# Fitting a helical minibinder to the aromatic face of CspE

The cold shock-like protein CspE presents a mixed chemical problem. Its strands expose the aromatic rings of tryptophan and phenylalanine, which invite nonpolar packing, yet acidic, basic and amide side chains lie all around them. A binder has to cover the rings while living with their polar neighbours.

Target sequence: MVYGIVKWFNKDQGWGFITTKDGRDIFVHYSGIVDDEDGFKHIRKGDRVKFKIVKGNKGLQANNVIVVERKDFEK

Starting binder, a 76-residue minibinder: SLQRLQELLQLMSMMSDMAEKSIANFQARIAALEAALGSPENRRRLKEAKRKQRKFEAEFFEAYAEVSNKAEREAQ

The predicted pose of the binder on its target:
């Protein structure tokens, strides 16, 4: 598992990317996100996440994405 | 490094492919709502759908430019 910050994620389209602590930029699709306690697969810009980097058909992507710290701002 | 550049180029390709699909999804939703106009609810949904496409496009352009700029720096 590696840690990163969600750099951009569009919740309507279900994809974006995460920047790891060592500066790698990794694609994320909502299908790689673990459901939260309410069953939702949402991550937002600024969230701290942990995940596995896996090799997909077109390149590396994030899988088993879990939010470890939400950016604490209204919503 | 060459590995970092290759990863960035792969990410840019994946983002470009997904953006094409996303824009097609927005356009299909908007066309369906335009065909169904006749209720206040559908007019509200149409305005919301167009807003979401504009927001996506603005955010995507900025995100893609950021990745592209990183790739350029890595290639130097």
């Amino acid at each position: 598992m590696v840690y990163g910050i969600v750099k951009w994620f569009n919740k309507d389209q279900g994809w974006g990317f995460i920047t790891t602590k060592d500066g790698r930029d990794i694609f994320v699709h909502y299908s790689g996100i673990v459901d939260d306690e309410d069953g939702f697969k949402h991550i937002r810009k600024g969230d701290r996440v942990k995940f596995k980097i896996v090799k997909g058909n077109k390149g590396l992507q994030a899988n088993n994405v879990i939010v470890v710290e939400r950016k604490d701002f209204e919503k | 490094s060459l590995q970092r550049l290759q990863e960035l180029l792969q990410l840019m390709s994946m983002m470009s492919d997904m953006a094409e699909k996303s824009i097609a999804n927005f356009q299909a939703r908007i066309a369906a709502l335009e065909a169904a106009l006749g209720s206040p609810e559908n007019r509200r949904r149409l305005k919301e759908a167009k807003r979401k496409q504009r927001k996506f496009e603005a955010e995507f352009f900025e995100a893609y430019a950021e990745v592209s700029n990183k790739a350029e720096r890595e290639a130097q």

All structures and outcomes here are computed rather than measured, so the predicted effects on binding may be mistaken.

The binder meets the target with two helices. Helix 1 lays Leu11, Met14, Met15 and Met18 across a patch formed by the target's Trp15, Phe17 and Phe27, while helix 2 brings Phe56 and Phe60 against the target's Trp8 and Trp15. Each mutant is built from the best design so far, called the incumbent, and compared with it.

## 1. K70F

The predicted verdict on K70F is that binding holds steady. In the incumbent, Lys70 of helix 2 rests against the target's Asp25 and forms a salt bridge with it. Phenylalanine cannot pair with that charge and finds no lasting partner, and the binder docks differently. The salt bridge may be dispensable, though the changed pose clouds that inference. Lys70 stays.

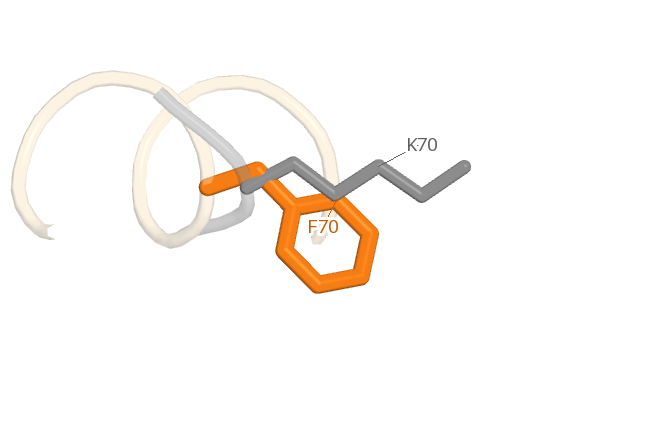
K70F is shown with the old binder laid onto the new pose and no target residue near enough to draw; close-ups use gray for the old side chain, orange for the new and blue for the target. Only one of the repeated predictions is pictured each time, with dashes for its possible hydrogen bonds; some don't hold up in repeat predictions, and the text doesn't count them.

## 2. E57M

The E57M mutant is predicted to bind about as well as the incumbent. Glu57 of helix 2 has no consistent contact with the target, whereas methionine lies against the target's Trp15 in an altered pose. A flexible, nonpolar side chain suits an indole ring, but the added contact brings no net advantage, and the replacement is not kept.

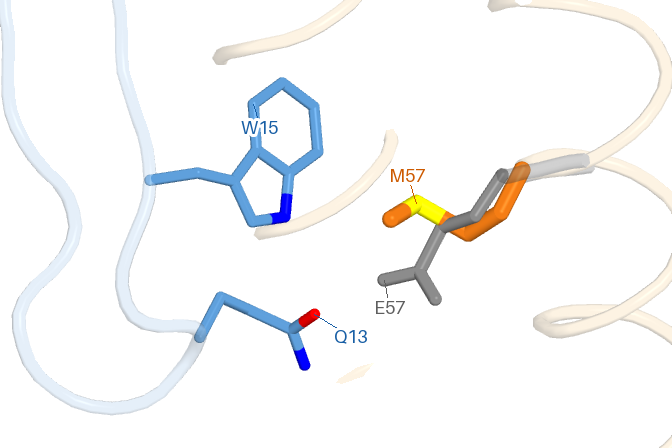
E57M appears with the target's Gln13 and Trp15, the old binder overlaid on the new pose.

## 3. L11T + F56M

For binding to the target, L11T + F56M is predicted to be detrimental. Leu11 of helix 1 sits against the target's Phe17, Asp25 and Phe27, and Phe56 of helix 2 against its Trp8, Asn10, Gln13 and Trp15. The pose shifts, and neither new residue holds a contact. Threonine is shorter and more polar than leucine, and methionine lacks a flat ring, so either could be responsible. Both are dropped.

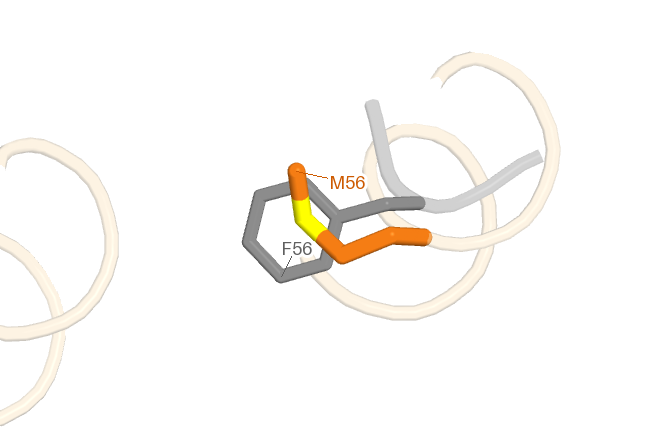
F56M is shown with the old binder overlaid on the new pose and no target residue within drawing range.

## 4. F56I

Following F56I, predicted binding is greatly reduced. The binder again settles in another pose, where Ile56 keeps none of the phenylalanine's contacts with the target's Trp8, Asn10, Gln13 and Trp15. Isoleucine is also hydrophobic, which suggests that this position needs the reach and shape of an aromatic ring. Phe56 is retained.

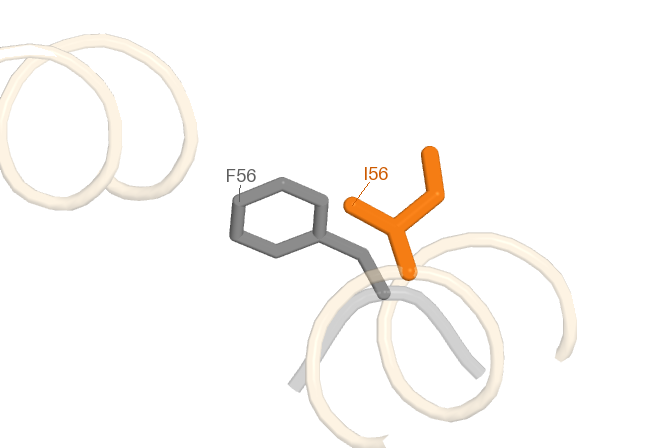
F56I is shown with the old binder laid onto the new pose and no target residue close enough to include.

## 5. Q6K + E72R

When Q6K + E72R is introduced, the modelled complex is tighter. Neither position 6 in helix 1 nor position 72 in helix 2 touches the target steadily, before or after, so the contacts do not explain the gain. The pair makes the binder more positive, which might alter long-range electrostatics or helix stability, but the two effects cannot be separated. This mutant becomes the incumbent.

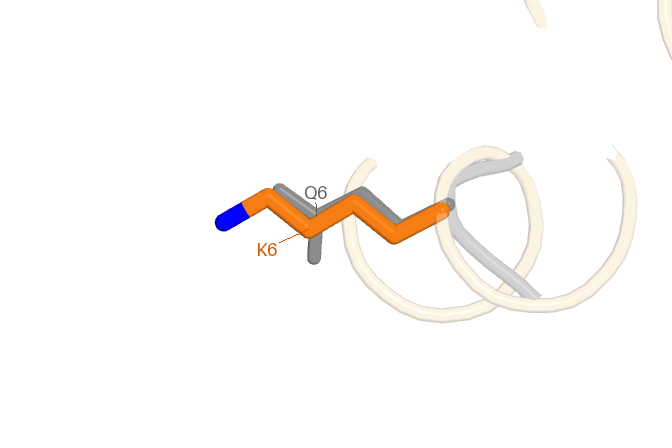
Q6K is shown with no target residue near enough to draw.

## 6. A19E + S22G

The computed verdict on A19E + S22G is that binding worsens greatly. In the incumbent's helix 1, Ala19 touches the target's Trp15, while Ser22 lies against Gln13 and hydrogen bonds to both Gln13 and Trp15. The mutant yields no reliable docked structure. Glutamate would put bulk and charge beside the indole, and glycine removes a hydroxyl and tends to loosen helices. Either could contribute, and neither is kept.

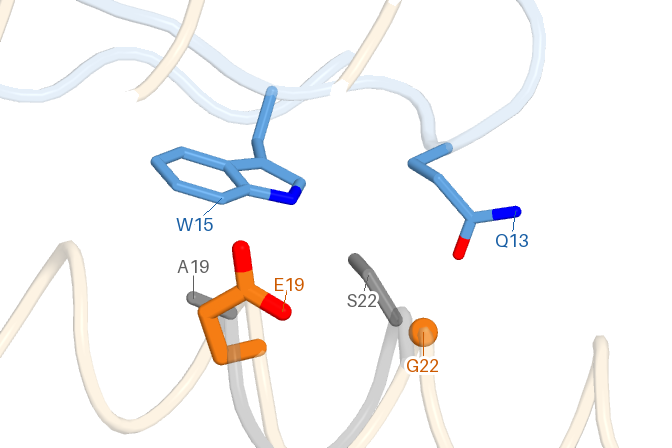
A19E + S22G appears with the target's Gln13 and Trp15, the mutant laid onto the earlier design's pose.

## 7. F56I

Built this time on the incumbent carrying Lys6 and Arg72, the F56I mutant is predicted to be a far worse binder. No trustworthy pose emerges once the ring facing the target's Trp8 and Trp15 is gone. A large loss in both backgrounds strengthens the case for Phe56, which stays.

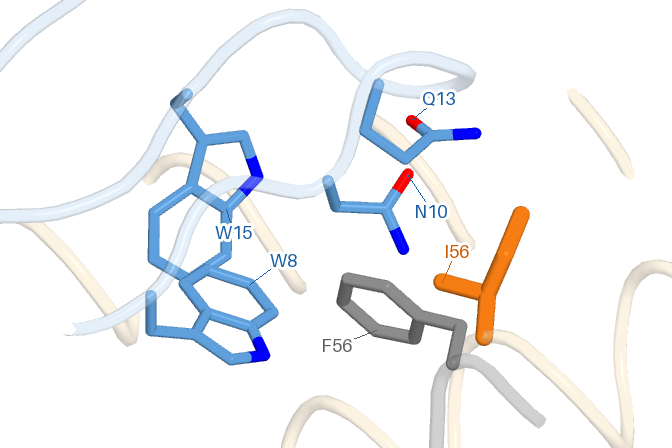
F56I appears with the target's Trp8, Asn10, Gln13 and Trp15.

## 8. L11G

L11G is expected to be highly detrimental to binding. Glycine deletes the side chain that lies against the target's Phe17, Asp25 and Phe27, and the binder can no longer be placed with confidence. This replacement isolates position 11, where lost nonpolar packing and a more flexible helix are both plausible costs. Leu11 remains.

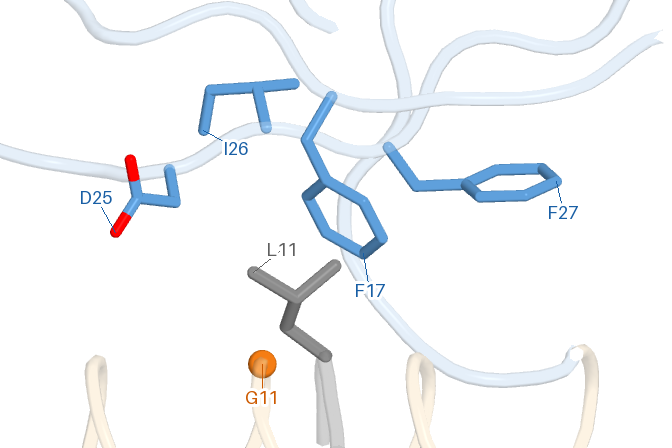
L11G appears with the target's Phe17, Asp25, Ile26 and Phe27.

## 9. M14Q

Following M14Q, predicted binding is essentially unaltered. Like the methionine, Gln14 of helix 1 fits against the target's Phe27, Lys58 and Gly59, and it adds a hydrogen bond to the backbone of Leu60. Elsewhere, the binder's Arg4 trades a backbone hydrogen bond at the target's Asp22 for a salt bridge with Asp25. This spot at the edge of the aromatic patch seems to accept a polar side chain of similar length. With no gain, Met14 stays.

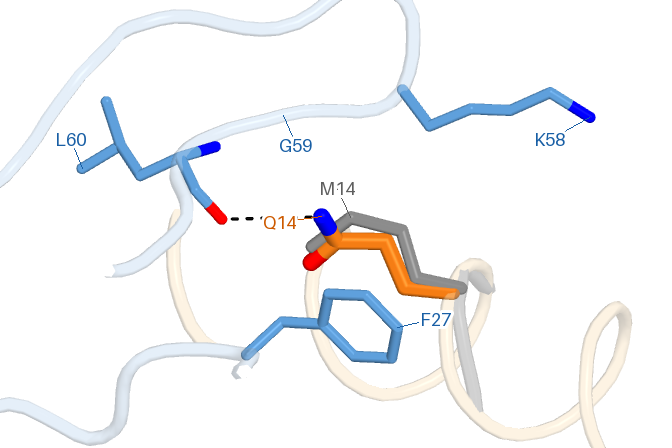
M14Q appears with the target's Phe27, Lys58, Gly59 and Leu60.

## 10. L8P + L11M

When L8P + L11M is introduced, the predicted complex is much weaker. The incumbent's Leu8 leans on the target's Asp25, one helical turn from Leu11, but the mutant has no dependable pose. Proline lacks the backbone NH that a helix needs, making it the likelier culprit, although methionine at position 11 is never tested alone. Both leucines stay.

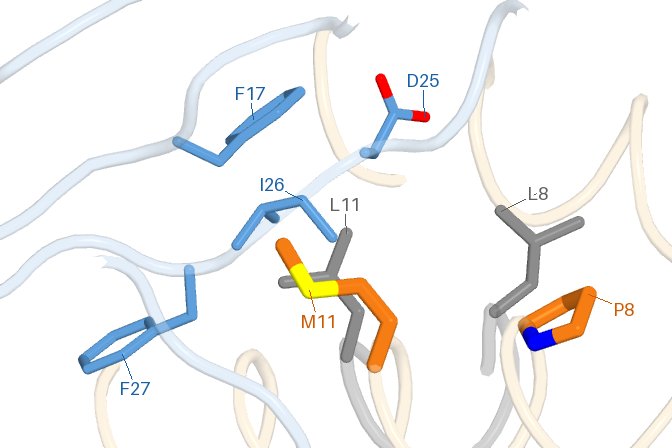
L8P + L11M appears with the target's Phe17, Asp25, Ile26 and Phe27.

## 11. L8N + D17R

The predicted verdict on L8N + D17R is that binding falls sharply. Asn8 only grazes the target's Asp25, against which leucine packs. Further along helix 1, Asp17's salt bridge with the target's Lys58 gives way to an arginine pressed against that same positive charge. The binder's Arg4 and Lys70 pick up polar contacts, while its Met14 leaves the target's Gly59. Repulsion and poorer packing could both matter, and the pair is discarded.

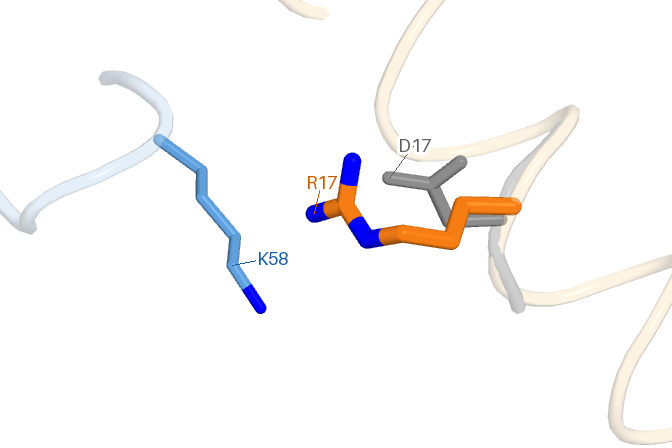
D17R appears with the target's Lys58.

## 12. E7D + S22H

The E7D + S22H mutant is computed to bind far worse than the incumbent. Aspartate keeps Glu7's charge but is one methylene shorter, and it loses the salt bridge to the target's Arg24 and most of the contact with Leu60. His22 still hydrogen bonds to the target's Gln13, but no longer to Trp15. Nearby, the binder's Ala19 parts from Trp15 and its Asn25 loses a hydrogen bond to Gln13. Too little reach at 7 or too much bulk at 22 may be the cause, and neither replacement is kept.

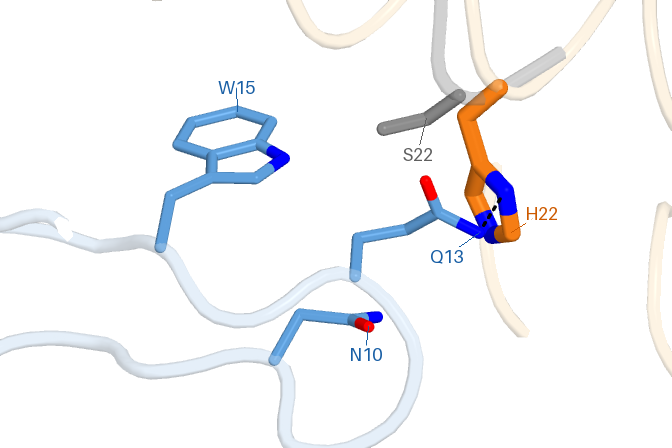
S22H appears with the target's Asn10, Gln13 and Trp15.

## 13. A19M

For binding to the target, A19M is predicted to be detrimental. Alanine's methyl group sits against the target's Trp15, yet the longer methionine hardly reaches the ring. Extra hydrophobic bulk apparently finds no good fit here, a reading also consistent with the mutant that carries Glu19. Ala19 stays.

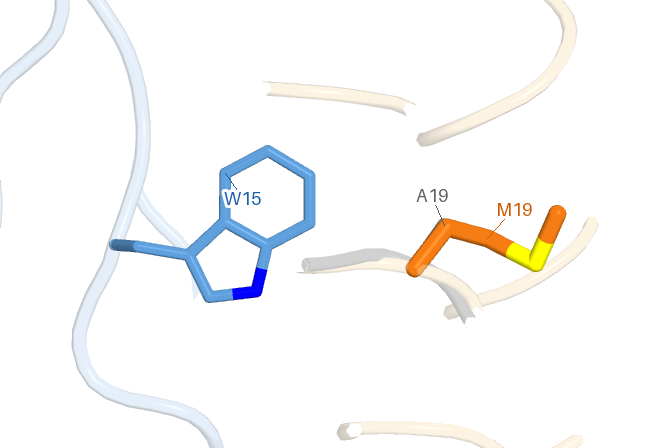
A19M appears with the target's Trp15.

## 14. E59W

Following E59W, modelled binding is reduced. Glu59 of helix 2 both packs against the target's Trp8 and hydrogen bonds to it. Tryptophan spreads over Trp8, Phe9, Asn10 and Trp15 but gives up that bond. Some packing appears elsewhere, while the binder's Ala19 and Ser22 lose theirs against Trp15 and Gln13. Broader contact does not seem to repay these losses, so Glu59 is retained.

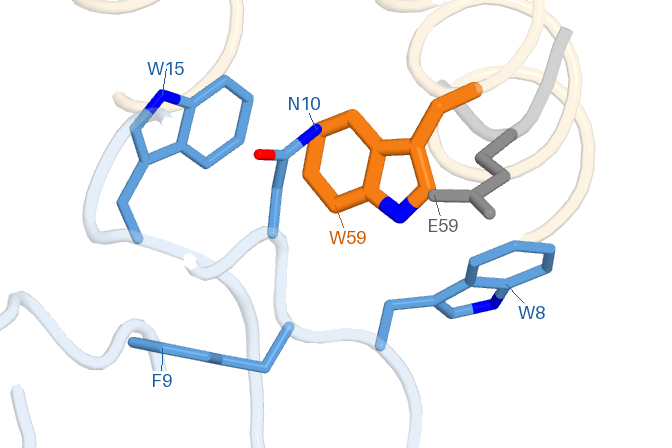
E59W appears with the target's Trp8, Phe9, Asn10 and Trp15.

## 15. E59N

When E59N is introduced, the predicted complex is weaker. Asparagine still touches the target's Trp8, but this shorter, neutral side chain makes no hydrogen bond to it. Both replacements at position 59 lose that bond and both fare worse, suggesting that glutamate's reach and carboxylate matter. The incumbent stands.

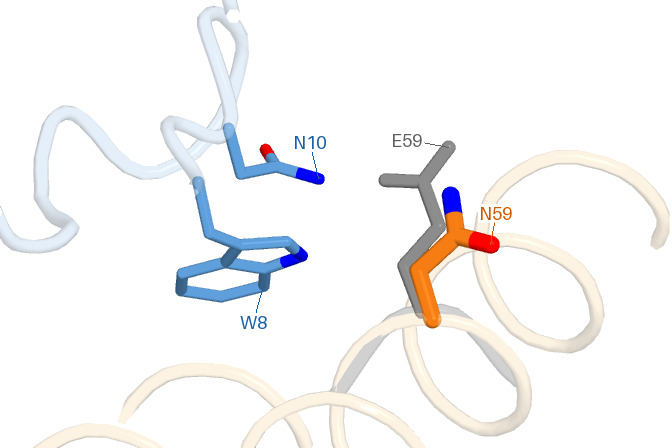
E59N appears with the target's Trp8 and Asn10.

## 16. A63K

The computed verdict on A63K is that binding improves. Ala63 of helix 2 touches only the target's Trp8, whereas lysine extends along both Trp8 and Phe17. Its charge comes near the target's Lys7 and Lys45, which would ordinarily be unfavourable, so the packing of its long aliphatic stem may outweigh the repulsion. The binder's Arg4 also gains a salt bridge with the target's Asp22, while approaching the like-charged Arg24. This mutant becomes the incumbent.

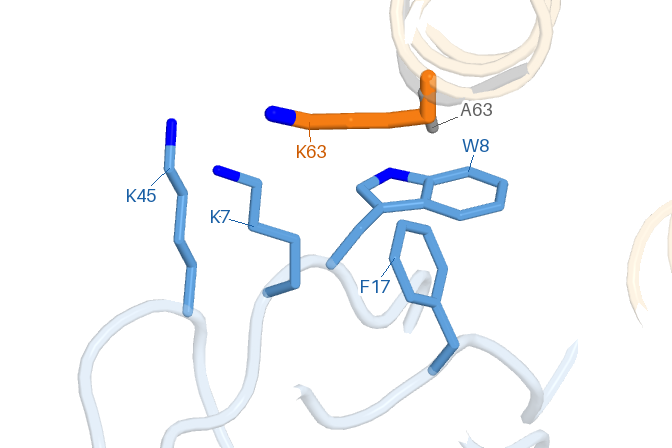
A63K appears with the target's Lys7, Trp8, Phe17 and Lys45.

## 17. A49V

The A49V mutant is predicted to bind better than the incumbent. Position 49 in helix 2 has no steady contact with the target as either residue, so the effect is probably indirect. The binder's Phe26 now packs against the target's Asp12, its Arg29 forms a salt bridge with that aspartate, and its Glu59 adds a hydrogen bond to Asn10. Ala19's contact with Trp15 is lost. Valine may subtly adjust how the helices sit, and it is carried forward.

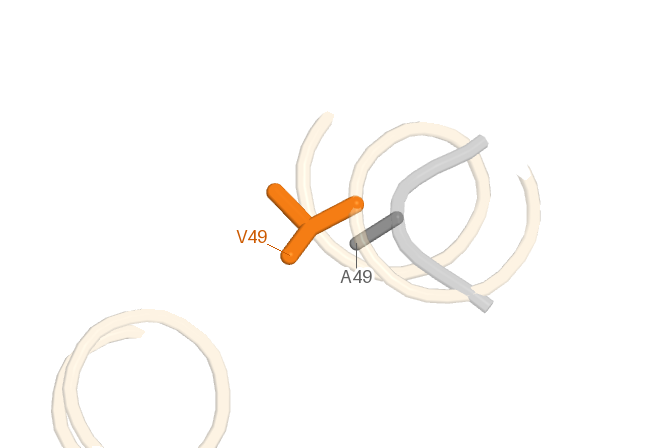
A49V is shown with no target residue close enough to draw.

## What the predictions favour against CspE

The best design combines Q6K, A49V, A63K and E72R. It is predicted to bind far better than the starting design, with a confidently modelled interface.

Final sequence: SLQRLKELLQLMSMMSDMAEKSIANFQARIAALEAALGSPENRRRLKEVKRKQRKFEAEFFEKYAEVSNKARREAQ

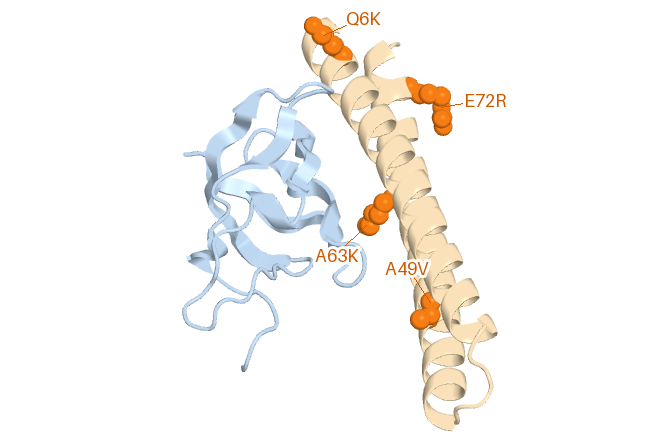
The whole final complex is shown with the target in pale blue, the binder in pale orange and the side chains that differ from the start as orange spheres.

The predictions favour a binder that covers the target's aromatic rings with well-fitting side chains. The clearest preferences are phenylalanine at binder position 56, against Trp8 and Trp15, and leucine at 11, against Phe17 and Phe27. Met15, Met18, Phe60 and Val67 complete the cover but are untested. Lysine at 63 reaches both Trp8 and Phe17, position 19 does best small, and position 14 accepts methionine or glutamine.

Around the rings, the models favour polar groups of the right length, especially glutamate at binder position 59 for its hydrogen bond to the target's Trp8. Paired replacements give less certain support to the binder's Ser22 beside Gln13 and Trp15, Glu7 opposite Arg24, Asp17 opposite Lys58, and Leu8 against Asp25. Positions outside the interface can help too, as Val49 and the Lys6 and Arg72 pair show.

The changes to avoid, by these predictions, are removing the ring at 56, stripping the side chain at 11, enlarging 19 and giving up the hydrogen bond at 59. Glycine or proline within helix 1 and a positive charge at 17 also look risky.